# Designing a minibinder against a Marinobacter 3'-5' exonuclease

The target is a 3'-5' exonuclease from Marinobacter sp.

Target sequence: MNQNQFYAVRQARAWLELQPVYLDTETTSFSSSGQIINLALIDSDGQALINTLIRPTIPIPEKATAIHGIRNDDIVDAPAFSEVLINLAMLTENRIIIVYNAAFDWRMLRQSAGAHQLKSSHIKTDMVCAMRLYTQFFGEKTTLTKAAQQLGLDLPTTLHRAAADAALCREVVMAMAATPLPGEEGQ

Starting binder sequence: SLKEEFRALGDSGVRNVLREILGIDPDEYRRENGGLSPDQLMEAAFEIFSQNFDPLQMKVAIEEIRDQ

Every structure and outcome described here is a computed prediction, and nothing was measured in a laboratory.

## Around the target's Lys63, Phe30 and Arg107

Step 1 makes the mutation D67E in the starting design, the initial baseline, and predicted binding is essentially unchanged. Asp67, in the binder's helix 5, forms a salt bridge with the target's Lys63, and Glu67 does the same. The flexible lysine can presumably reach either carboxylate. The baseline keeps Asp67.

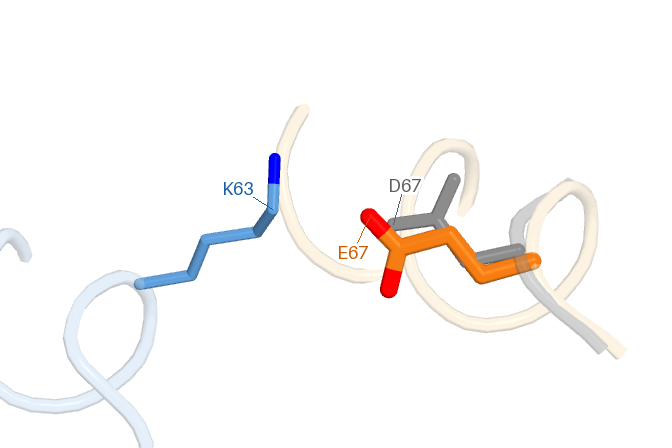
D67E beside the target's Lys63, with the old side chain in gray, the new one in orange and target residues in blue. Each close-up shows one of several predicted models, with close polar atoms joined by dashes; only those that persist from model to model count as bonds in the text.

In step 2, F53L+E64Q is predicted to impair binding severely. In the baseline, the binder's loop residue Phe53 rests against the target's Phe30 and Phe104, while Glu64 in helix 5 hydrogen-bonds to the target's Ser29 and Ser31. The variant cannot be placed reliably on the target, so its contacts are unknown. Losing either the ring or the charge could be responsible, and both mutations are dropped.

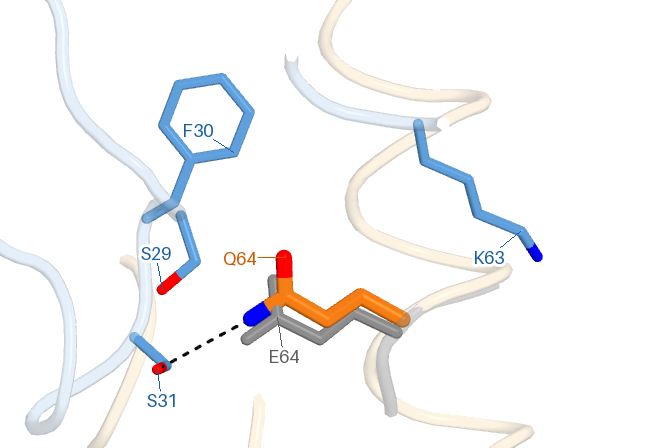
E64Q with the target's Ser29, Phe30, Ser31 and Lys63.

G23Q, in step 3, is expected to enhance affinity greatly. Gly23, in the loop after the binder's helix 2, only grazes the target's Arg107, whereas Gln23 lies against it. A long, neutral polar side chain plausibly covers part of the arginine without repelling its charge. This variant becomes the baseline.

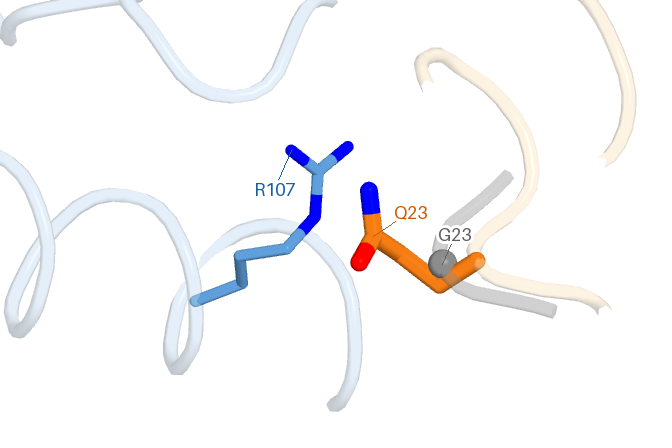
G23Q next to the target's Arg107.

With F49L+E63Q in step 4, predicted binding is stronger again. Binder position 49, in helix 4, makes no lasting target contact with either side chain, and Gln63 in helix 5 leans on the target's Lys63 as Glu63 did. The differences appear nearby. The binder's Val60 gains contact with the target's Phe30. Its Glu64 gives up hydrogen bonds to the target's Ser29 and Ser31 side chains, packing against Ser29 and bonding to the Phe30 backbone instead. Helix 5 may be settling differently, though neither mutation can be credited alone. Both enter the baseline.

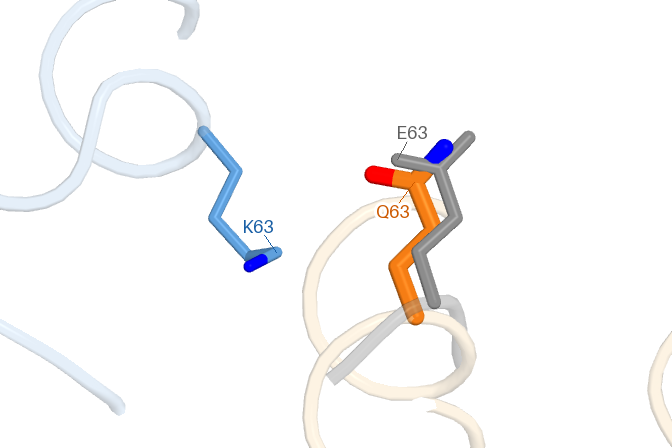
E63Q beside the target's Lys63.

## Helix 4, the following loop and their neighbors

Step 5 introduces N52S+Q57S, and predicted binding is much weaker. Asn52, in the binder's helix 4, hydrogen-bonds to the target's Asn101, but Ser52 merely brushes the target's Lys141 and Thr143. Gln57, in helix 5, contacts the target's Phe30, Ile67 and His160 and hydrogen-bonds to the histidine, while Ser57 retains only Phe30. Serine is polar too, but it seems too short to span these gaps. The baseline stands.

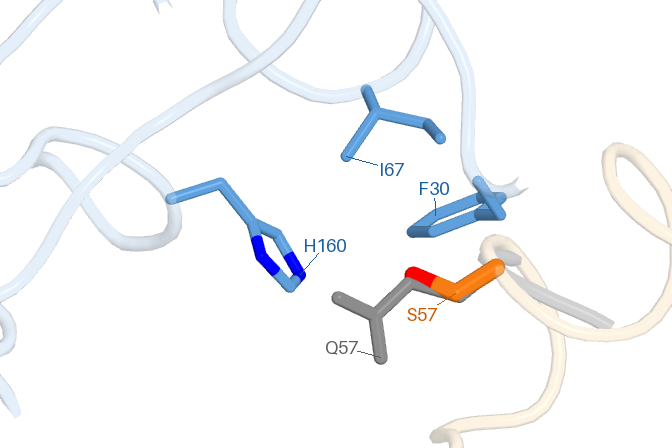
Q57S with the target's Phe30, Ile67 and His160.

The pair D54S+L56M in step 6 is expected to reduce affinity sharply. In the baseline, the binder's loop residue Asp54 hydrogen-bonds to the target's His160, and Leu56 in helix 5 sits against the target's Ile67. No dependable binding arrangement emerges for the variant. Serine lacks the charge of aspartate and methionine is more flexible than leucine, but their effects cannot be separated. Neither is kept.

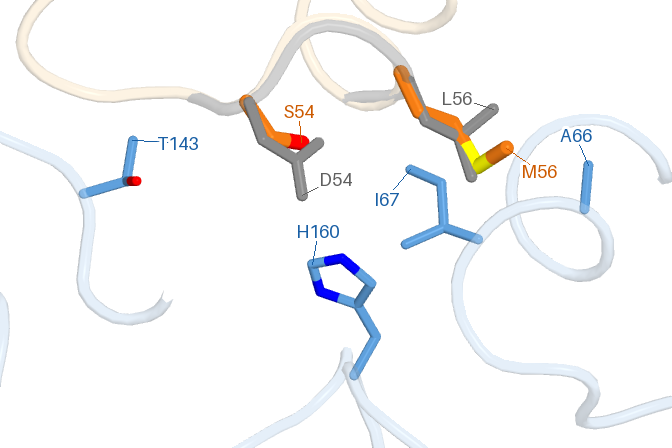
D54S+L56M with the target's Ala66, Ile67, Thr143 and His160.

In step 7, Q51D+F53Y makes predicted binding far weaker. Asp51, in the binder's helix 4, touches the target's Lys141 as Gln51 did, without forming a salt bridge. The binder's Tyr53 keeps the contact with the target's Phe30 and adds Phe104, which Phe53 no longer reaches in this baseline. These contacts do not explain the loss, although burying a new charge or hydroxyl could be costly. The pair is discarded.

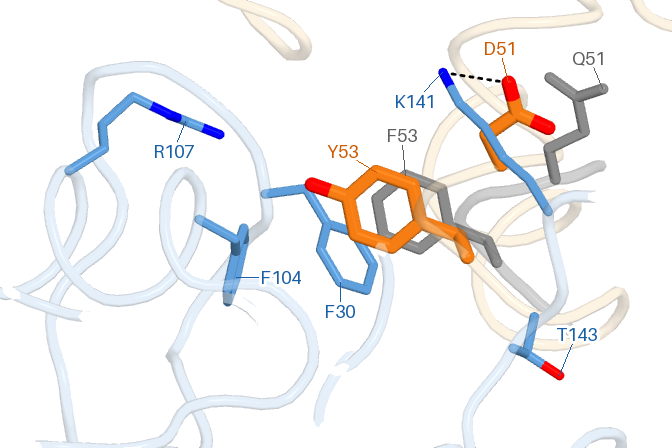
Q51D+F53Y with the target's Phe30, Phe104, Arg107, Lys141 and Thr143.

Step 8, E20W+F53L, is also predicted to impair binding heavily. Glu20, in the binder's helix 2, hydrogen-bonds to both the backbone and the side chain of the target's Ser32. Trp20 only packs there, while its own backbone bonds to the target's Arg107. The neighboring Ile21 loses its backbone bond to that arginine and its contact with the target's Ser31. The binder's Leu53 still touches the target's Phe30, and Ala61 now does too. A bulky ring may be a poor substitute for the polar bonds to Ser32, but the smaller residue at 53 could also contribute. The baseline is retained.

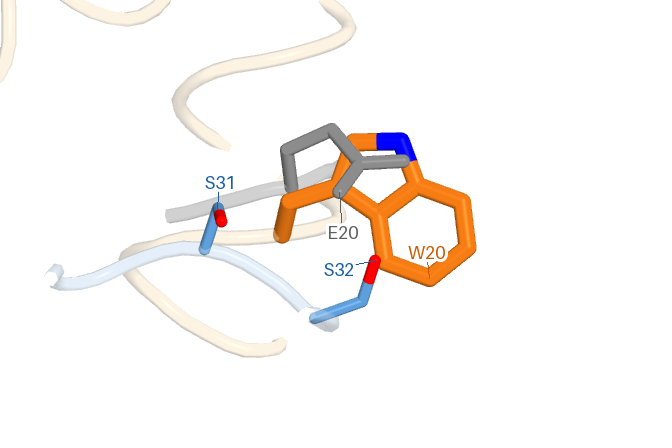
E20W beside the target's Ser31 and Ser32.

L22F+N52Q, in step 9, is predicted to improve binding. Binder position 22, in helix 2, has no persistent target contact before or after. Gln52 preserves the hydrogen bond to the target's Asn101 and also reaches Met131, suggesting that the extra methylene adds packing while keeping the amide in play. Elsewhere, the binder's Ala61 gains the target's Phe30, Glu64 gains the target's Lys63, and Ile21 loses the target's Ser31. Phe22 might help from within the binder, so the gain belongs to the pair, and both join the baseline.

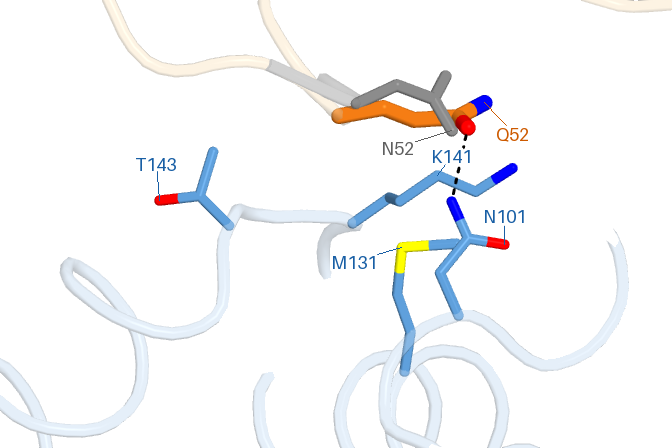
N52Q with the target's Asn101, Met131, Lys141 and Thr143.

For D54Q alone, in step 10, predicted binding is much weaker. The binder's Gln54 lies against the target's Thr143 and Thr145, and the hydrogen bond that Asp54 made to His160 is gone. A short carboxylate appears to suit this histidine in a way that a longer amide does not, which would also fit the result with serine in step 6. Asp54 stays.

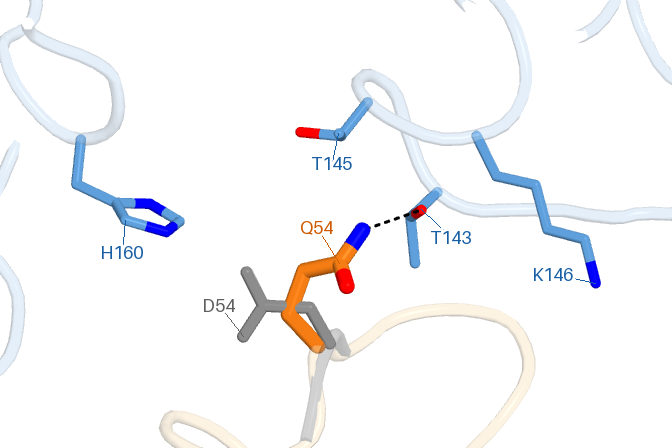
D54Q with the target's Thr143, Thr145, Lys146 and His160.

## The target's Ser29–Ser32 loop and the surrounding helices

Step 11 combines F53Q+E64K and is expected to reduce affinity greatly. The baseline's Phe53 packs against the target's Phe30. Its Glu64 touches the target's Ser29, Phe30 and Lys63 and hydrogen-bonds to the backbone of Phe30 and Ser31. The variant's position on the target is too uncertain to assign contacts. Lysine cannot accept those bonds and might repel the target's Lys63, while glutamine removes an aromatic partner for Phe30. Both mutations are set aside.

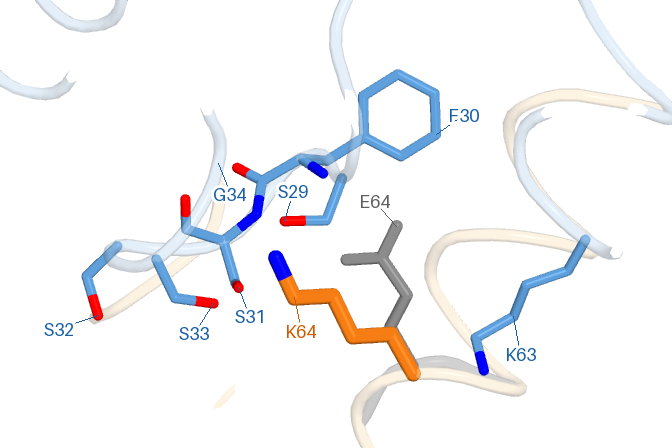
E64K, with the variant laid onto the earlier design's pose, near the target's Ser29 through Gly34 and Lys63.

With E20G+I21T in step 12, predicted binding is again far weaker. The binder's Gly20 has no side chain to bond with the target's Ser32 and only skims the surface. Thr21 keeps the backbone bond to the target's Arg107 but loses the packing that Ile21 made against Phe30. The binder's Gln57 recovers a hydrogen bond to His160 that the baseline now lacks, apparently too little to offset the losses along helix 2. The baseline holds.

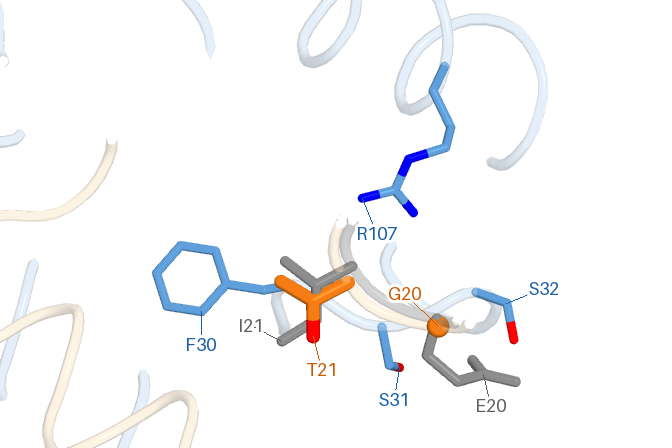
E20G+I21T with the target's Phe30, Ser31, Ser32 and Arg107.

R31E, in step 13, leaves predicted binding about the same. Neither arginine nor glutamate at this position in the binder's helix 3 keeps contact with the target, which probably explains why even a charge reversal matters so little. Arg31 remains.

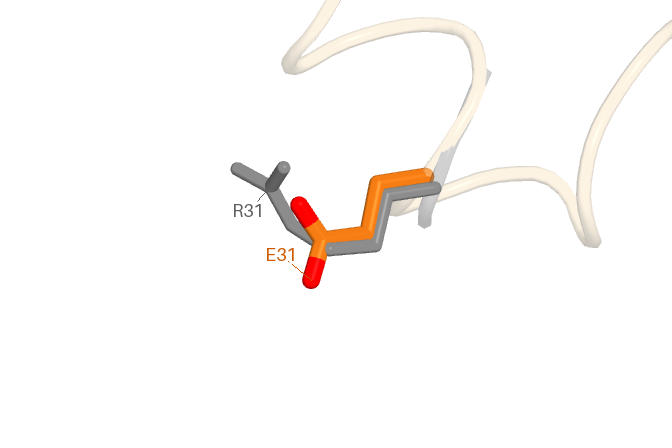
R31E, with no target residue close enough to be drawn.

In step 14, Q23H+E64P is predicted to impair binding drastically. The mutations replace the binder's Gln23, which lies against the target's Arg107, and Glu64, which bonds to the target's Phe30–Ser31 backbone. The variant finds no convincing placement. Proline removes the carboxylate and may distort helix 5, so the result says little about histidine at 23 by itself. Neither mutation is adopted.

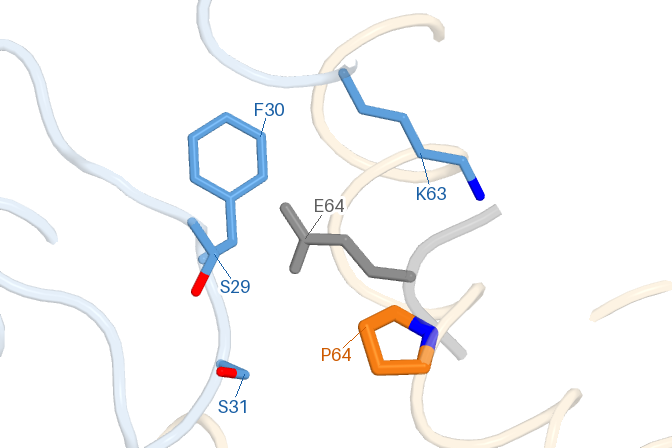
E64P with the target's Ser29, Phe30, Ser31 and Lys63.

Step 15 tests E20P+L56K, and expected affinity falls steeply. The binder's Pro20 makes a backbone bond to the target's Arg107 but none to Ser32, a loss shared with tryptophan and glycine at this position. Lys56 still touches the target's Ile67, though it brings a charge to a nonpolar contact, and the binder's Glu64 stops packing against Phe30. Either mutation could be costly, and the baseline is unchanged.

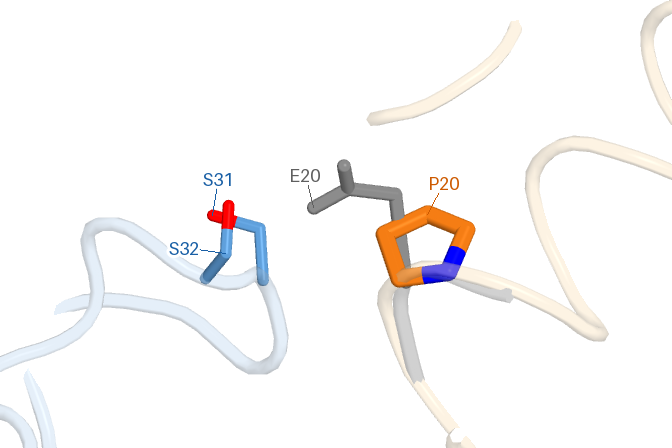
E20P beside the target's Ser31 and Ser32.

Q51F+A61L, in step 16, gives much weaker predicted binding. The binder's Phe51 keeps contact with the target's Lys141 but lacks the backbone-to-backbone bond that Gln51 makes with Thr143 in this baseline. Leu61, in helix 5, touches the target's Phe30 as Ala61 did. However, the binder's Val60 loses Phe30, and Glu64 loses its Ser29 contact and its bond to the Phe30 backbone. In exchange, Ile21 regains the target's Ser31 and Gln57 bonds to His160. The larger side chains may shift the binder out of its close fit, and both are rejected.

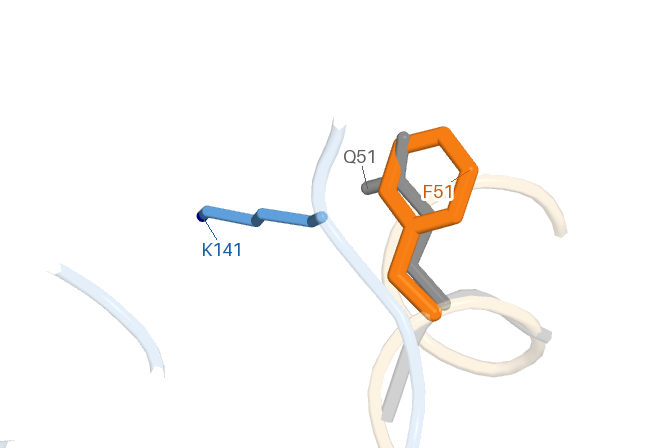
Q51F next to the target's Lys141.

## What this target wants from a binder

The best design is the baseline from step 9, carrying L22F+G23Q+F49L+N52Q+E63Q. Its predicted binding is far stronger than that of the starting design, and its interface is modelled with confidence.

Final binder sequence: SLKEEFRALGDSGVRNVLREIFQIDPDEYRRENGGLSPDQLMEAAFEILSQQFDPLQMKVAIQEIRDQ

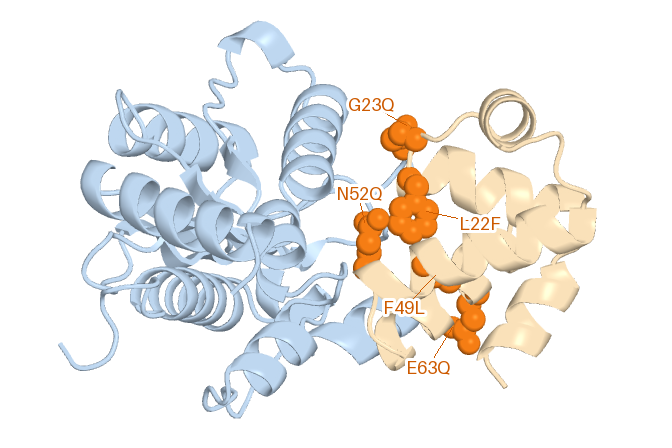
The final complex, with the target in pale blue, the binder in pale orange and the side chains that differ from the start as orange spheres.

The predictions favor close packing around the target's Phe30, supplied by the binder's Ile21, Phe53, Gln57, Val60, Ala61 and Glu64. The binder's Leu56, Gln57 and Val60 also cover the target's Ile67.

Around this patch, they favor polar side chains of the appropriate length. The clearest cases, each isolated by a single mutation, are glutamine over glycine at binder position 23, against the target's Arg107, and aspartate over glutamine at 54, bonded to His160. Evidence from paired mutations supports Glu20 for the target's Ser32, Glu64 for the Phe30–Ser31 backbone, Gln51 beside Lys141, and Gln52 for Asn101 and Met131. Near the target's Lys63, glutamine is accommodated at binder position 63, and either acid serves at 67. Binder position 31, away from the interface, tolerates either charge.

The predictions argue against removing the carboxylates at binder positions 20, 54 and 64, replacing Phe53, shortening the amides at 52 and 57 together, adding bulk at 51 and 61 together, or putting proline in the contacting helices. Most of these cautions rest on double mutations, so the share of each residue remains uncertain.